Q: The target is a cyclic nucleotide-binding domain-containing protein from a Xanthomonadales bacterium.

Target sequence: MPYAPIDILKFLDGSHGFVRYSKGKEIFREGEPGDRMFVIVEGEVRLSINGQQLAVEYPGGIVGEMSLIEQADRSATASALTNCVLAPLDLAGFKNLVAREPQFAIQVMQVLSRRLRMANEVLNLY

Starting antibody Fv, heavy chain (HC) and light chain (LC), each numbered sequentially: VH: QVQLQQPGAEVVKPGASVRLSCKASGYIFTYYVMNWVKQRPGQGLEWIGNIYPGMSYTNHNEKFKSKATLTADTSSSTAYMQLSSLTSDDSAVYYCARDLYGQLVFEYWGQGTTLTVSS VL: DVQMTQSPASLSVSVGETVTITCRASENVNNNLAWYQQKQGKSPQLLVYAASKLEAGVPSRFSGSGSGTQYSLKINSLQSEDFGSYYCQHVYDYPFTFGSGTKLEIK

A: Every structure and outcome here is a model's prediction, plausible but not confirmed by experiment.

Q: What does HC Gly102→Glu, in CDR-H3, do in the first round?

A: It is predicted to destabilize the complex severely. Glycine's backbone hydrogen-bonds to target Gln53, whereas the glutamate variant has no reliable binding pose. There may be little room for a side chain here, or the loop may need glycine's flexibility.

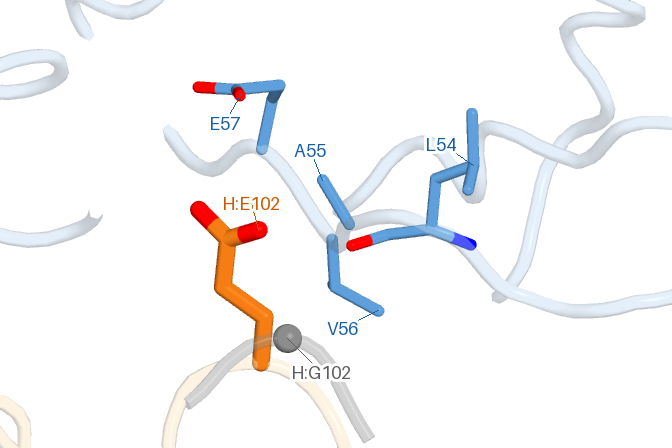
HC Gly102→Glu beside target Leu54, Ala55, Val56 and Glu57, with the old side chain gray, the new one orange and target residues blue. Each close-up shows one of several predicted models, with close polar atoms joined by dashes; a bond that most other predictions lack is treated as absent in the text.

Q: And LC Tyr94→Met, in CDR-L3?

A: This is also predicted to destabilize the complex greatly. Tyrosine hydrogen-bonds to target Glu44 and lies against Glu44, Leu81 and Thr82. Methionine offers neither the hydroxyl nor the flat ring, which may be why the model cannot place the antibody confidently.

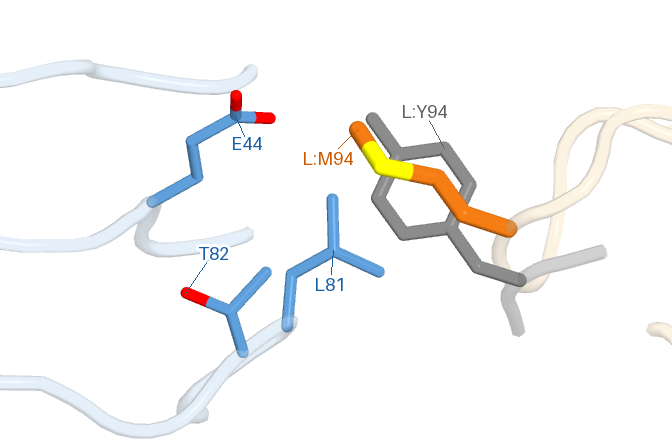
LC Tyr94→Met with target Glu44, Leu81 and Thr82.

Q: What about HC Tyr31→Pro and Gly102→Leu together with LC Ala56→Phe and Val91→Phe?

A: The combination is predicted to destabilize the complex sharply, leaving no dependable pose. In the parent sequence, HC Tyr31 rests on target Arg114, the backbones of HC Gly102 and LC Val91 bond to target Gln53 and Arg46 respectively, and LC Ala56 has no lasting contact. Losing the glycine again is a suspect, but the changes cannot be separated.

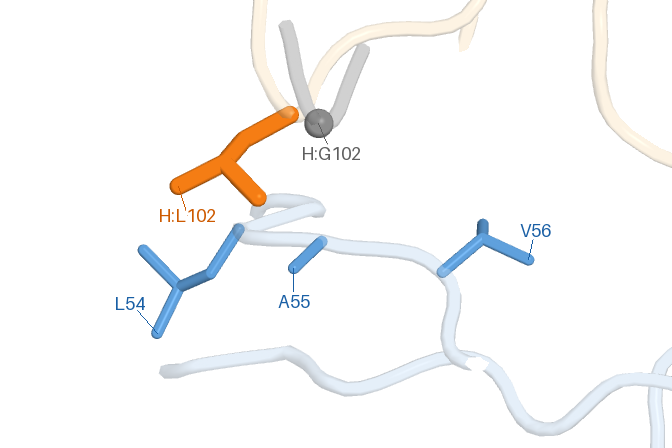
HC Gly102→Leu, overlaid on the earlier pose, with target Leu54, Ala55 and Val56.

Q: How does HC Tyr31→Asp, in CDR-H1, fare?

A: It is predicted to stabilize the complex. Aspartate keeps tyrosine's contact with target Arg114 and adds a salt bridge to Arg117. A negative charge probably suits this arginine-rich helix better than an aromatic ring does. This variant becomes the parent sequence.

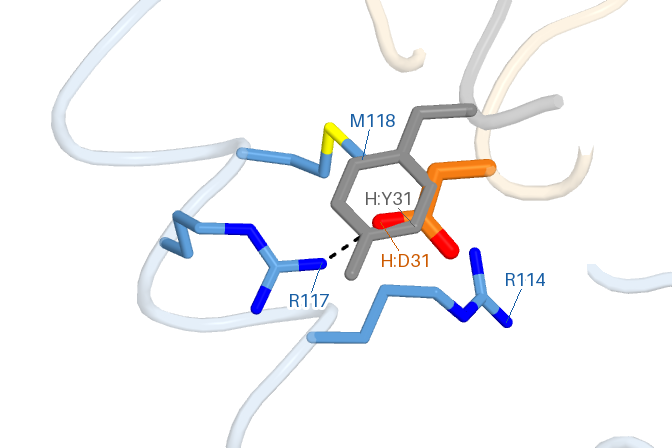
HC Tyr31→Asp with target Arg114, Arg117 and Met118.

Q: What follows from LC Ala56→Thr, in CDR-L2?

A: Predicted stability is essentially unchanged. Neither residue makes steady contact with the target, so the added hydroxyl has no evident partner there. Alanine stays.

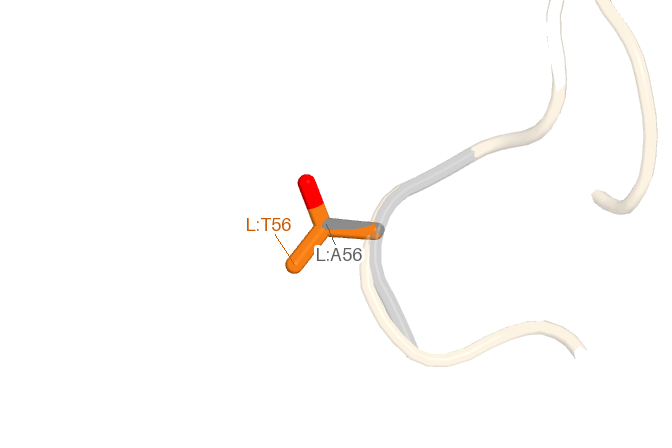
LC Ala56→Thr, with the old binder overlaid on the new pose and no target residue near enough to draw.

Q: And HC Met55→Glu, in CDR-H2?

A: That is predicted to destabilize the complex substantially. Methionine lies against target Pro5, Tyr58 and Pro59, while glutamate retains only Tyr58. It probably gives up nonpolar packing while bringing a negative charge toward target Asp7. The change is dropped.

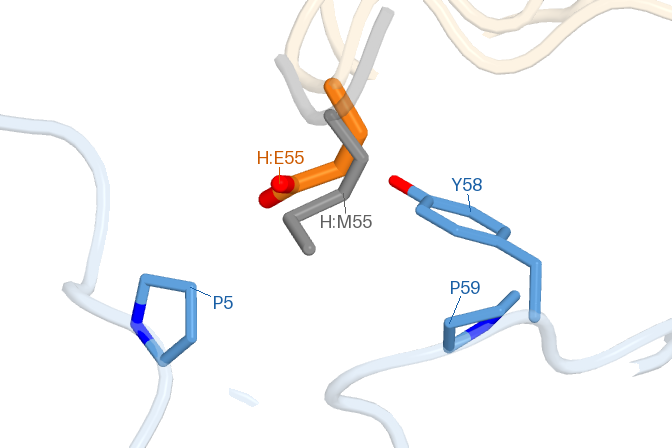
HC Met55→Glu with target Pro5, Tyr58 and Pro59.

Q: What happens with LC Asn32→Leu, in CDR-L1?

A: Leucine is predicted to stabilize the complex, and joins the parent sequence. Asparagine only grazes target Arg46 and Gln53, but leucine packs against both, plausibly using the nonpolar stretches of their side chains. Elsewhere, HC Ile28 gains contact with target Arg117, HC Tyr101 with target Ala119 and LC Asp93 with target Lys23, while HC Met55 leaves target Pro5.

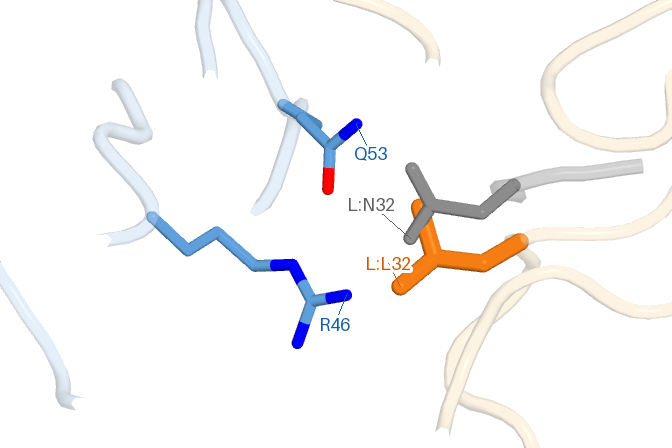
LC Asn32→Leu with target Arg46 and Gln53.

Q: The next round combines HC Ile28→Leu, Tyr52→Glu and Asn59→Gln with LC Tyr94→Phe. What is the result?

A: Together they are predicted to destabilize the complex heavily, and no convincing pose emerges. HC Tyr52, HC Asn59 and LC Tyr94 all hydrogen-bond to target Glu44 in the parent sequence, while HC Ile28 touches target Arg117. Removing the tyrosine hydroxyls, lengthening the amide and adding an acid plausibly disrupts the network around Glu44, though no single change can be blamed.

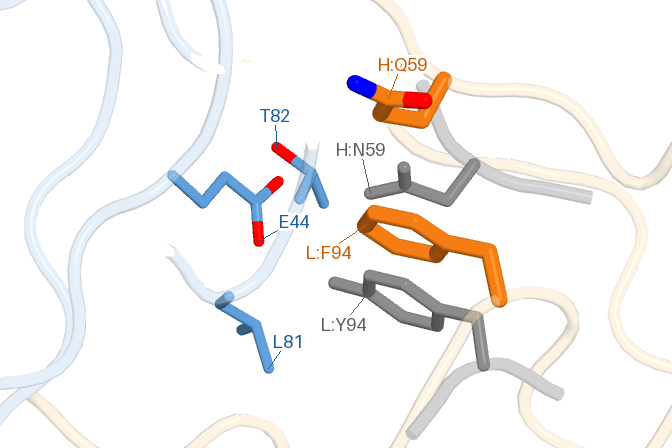
LC Tyr94→Phe and HC Asn59→Gln with target Glu44, Leu81 and Thr82.

Q: What does HC Met55→Arg do?

A: The complex is predicted to be about as stable as before. Methionine now touches only target Pro59. Arginine lies against target Asp7, Leu9, Tyr58 and Pro59, forming a salt bridge to Asp7 and a hydrogen bond to Pro59's backbone. However, HC Ile28 loses target Arg117 and HC Tyr101 loses target Ala119, perhaps offsetting the gains. The parent sequence keeps methionine.

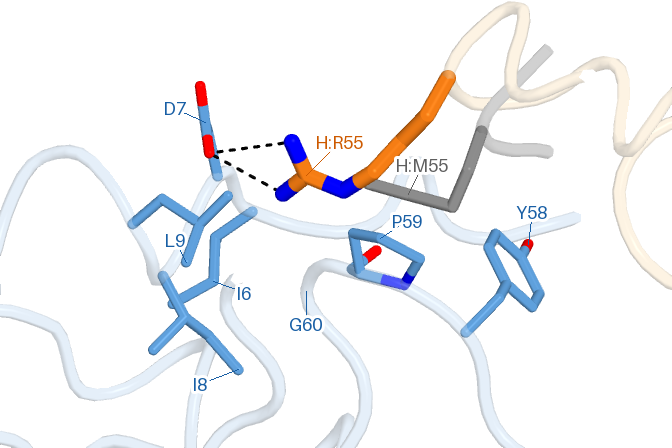
HC Met55→Arg with target residues including Asp7, Leu9, Tyr58 and Pro59.

Q: And HC Thr30→Phe, in CDR-H1?

A: It makes little difference to predicted stability and is not kept. The backbone hydrogen bond to target Tyr58 survives, and the ring reaches target Met1 and Pro2. That chain end may be too mobile to reward packing, and the HC contacts with target Arg117 through Ile28 and Ala119 through Tyr101 again disappear.

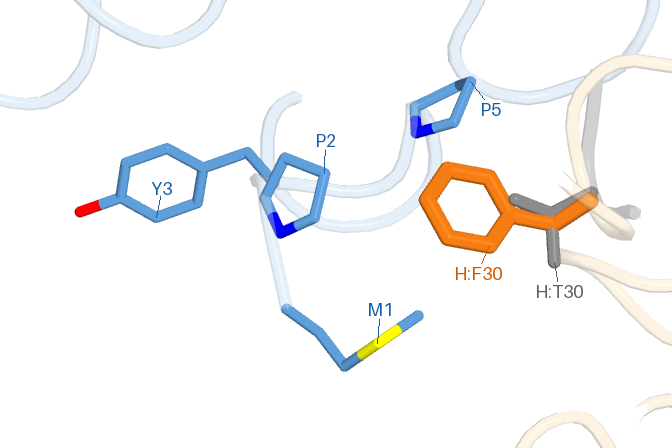
HC Thr30→Phe with target Met1, Pro2, Tyr3 and Pro5.

Q: How about HC Ile28→Phe, in the same loop?

A: The prediction stays level. Phenylalanine rests on target Arg117 just as isoleucine does, so the larger ring finds no new partner. Isoleucine remains.

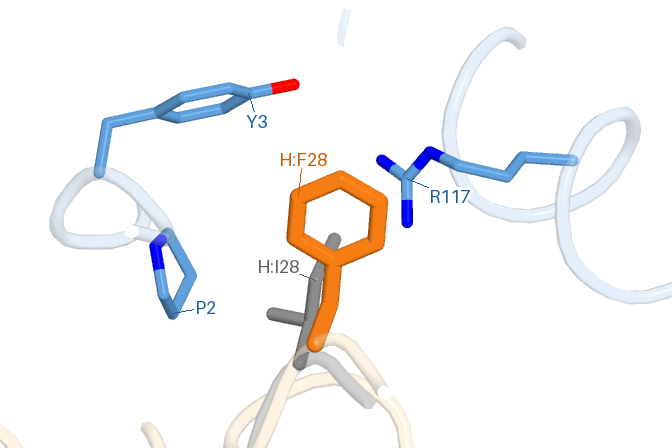
HC Ile28→Phe with target Pro2, Tyr3 and Arg117.

Q: And HC Ile28→Met?

A: Again, no clear shift in stability is predicted, and the parent sequence stands. Methionine leaves target Arg117 and merely brushes Tyr3, while HC Tyr101 loses target Ala119 and Val122. These contacts seem to contribute little.

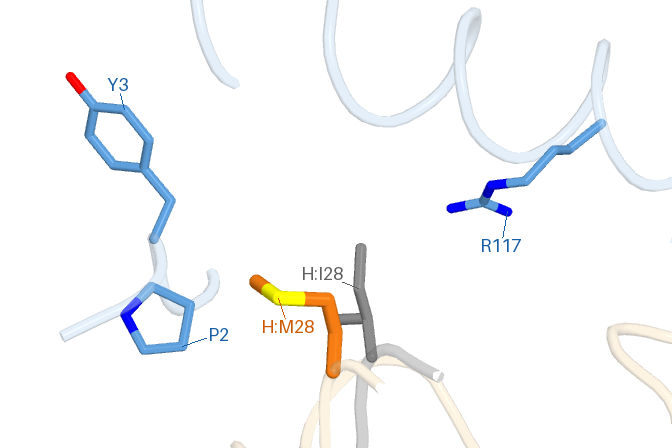
HC Ile28→Met with target Pro2, Tyr3 and Arg117.

Q: What comes of LC Tyr92→Gln, in CDR-L3?

A: It is predicted to leave stability much as it is. Both residues hydrogen-bond to target Arg46 through their backbone, which probably explains why the side chain can vary. Tyrosine is retained.

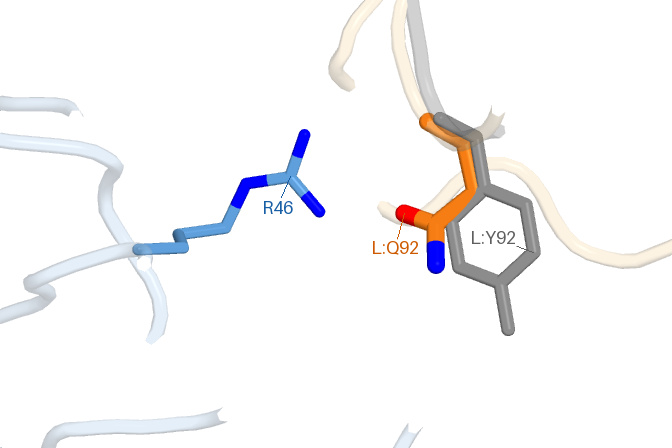
LC Tyr92→Gln with target Arg46.

Q: And its neighbor, LC Val91→Tyr?

A: The predicted effect is neutral, so valine stays. Tyrosine loses the backbone bond to target Arg46 and only skims Arg46 and Gln53. New hydrogen bonds from HC Gly102 and Gln103 to the backbones of target Val56 and Leu54, respectively, may compensate. Meanwhile, HC Ile28 loses target Arg117, and HC Tyr101 loses target Ala119 and Val122.

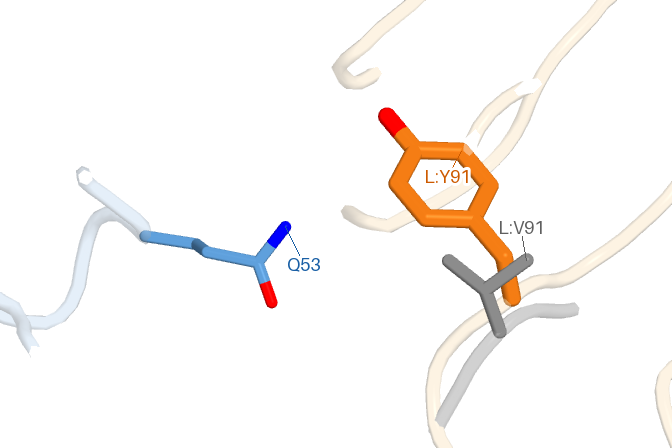
LC Val91→Tyr with target Gln53.

Q: What does HC Tyr57→Asp, in CDR-H2, do?

A: It is predicted neither to stabilize nor to destabilize the complex appreciably, and is not adopted. Tyrosine covers target Gly43, Glu44 and Pro59; aspartate keeps the latter two but puts like charges close together at Glu44. HC Tyr52 also loses its bond and packing with Glu44, and HC Ile28 leaves target Arg117. HC Val33 and Met55 gain target Tyr58 and Leu9, respectively, but the contacts do not fully explain the tolerance.

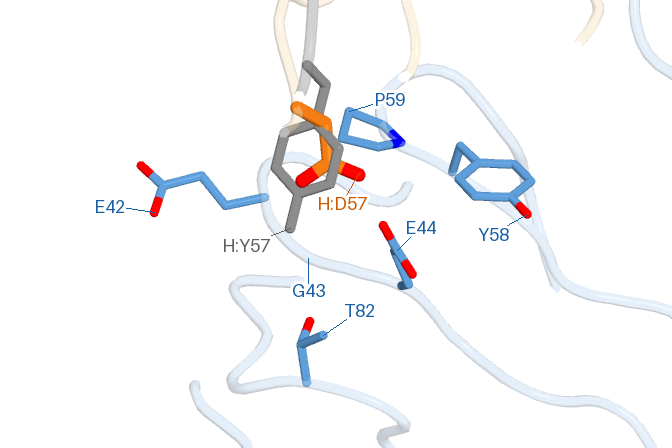
HC Tyr57→Asp with target residues including Gly43, Glu44 and Pro59.

Q: What about HC Gly54→Ala and Met55→Arg with LC Val29→Ile and Glu55→Ala?

A: This set is predicted to stabilize the complex and is carried forward. HC Arg55 keeps methionine's contact with target Pro59 and adds a salt bridge to Asp7. HC Ala54 loses glycine's faint touch on target Pro5, and neither LC position contacts the target steadily, before or after. HC Tyr57 replaces Tyr52 in bonding to target Glu44, HC Val33 gains target Tyr58, and HC Ile28 leaves target Arg117. Arginine alone was neutral, so the other changes presumably matter, perhaps by adjusting the loops, but none can be credited individually.

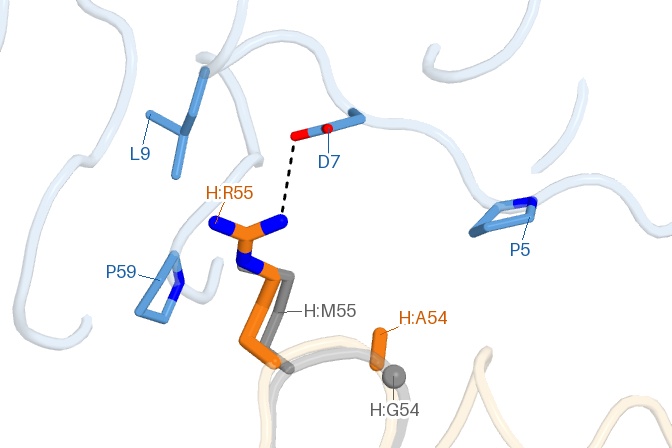
HC Met55→Arg and Gly54→Ala with target Pro5, Asp7, Leu9 and Pro59.

Q: Which design is best overall?

A: That latest one, which is predicted to form a far more stable complex than the start, with a confidently modelled interface. It carries HC Tyr31→Asp, Gly54→Ala and Met55→Arg, plus LC Val29→Ile, Asn32→Leu and Glu55→Ala.

Final sequence: VH: QVQLQQPGAEVVKPGASVRLSCKASGYIFTDYVMNWVKQRPGQGLEWIGNIYPARSYTNHNEKFKSKATLTADTSSSTAYMQLSSLTSDDSAVYYCARDLYGQLVFEYWGQGTTLTVSS VL: DVQMTQSPASLSVSVGETVTITCRASENINNLLAWYQQKQGKSPQLLVYAASKLAAGVPSRFSGSGSGTQYSLKINSLQSEDFGSYYCQHVYDYPFTFGSGTKLEIK

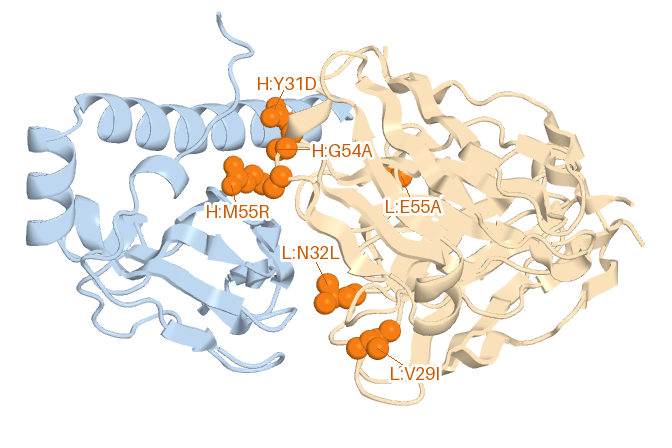
The whole final complex, with the target pale blue, the binder pale orange and side chains that differ from the start as orange spheres.

Q: What does this target want from a binder?

A: The predictions favor hydrogen-bond donors around target Glu44, supplied by LC Tyr94, HC Asn59 and HC Tyr57, although the last tolerates aspartate. Along the target's strands, they favor glycine at HC 102 and leucine at LC 32, both meeting Gln53, while the backbones of LC 91 and 92 engage Arg46.

On the target's helix, they favor an acid at HC 31, which pairs with both Arg114 and Arg117 in the final design, with HC Tyr32 and Tyr101 covering Met118. Charges also match where LC Asp93 meets target Lys23 and HC Arg55 meets target Asp7, though that arginine brings a predicted gain only alongside other changes.

The predictions argue against glutamate at HC 55 or 102, methionine at LC 94, and changing several of target Glu44's partners at once. Larger side chains at HC 28 or 30 offer no predicted benefit, even when they add contacts.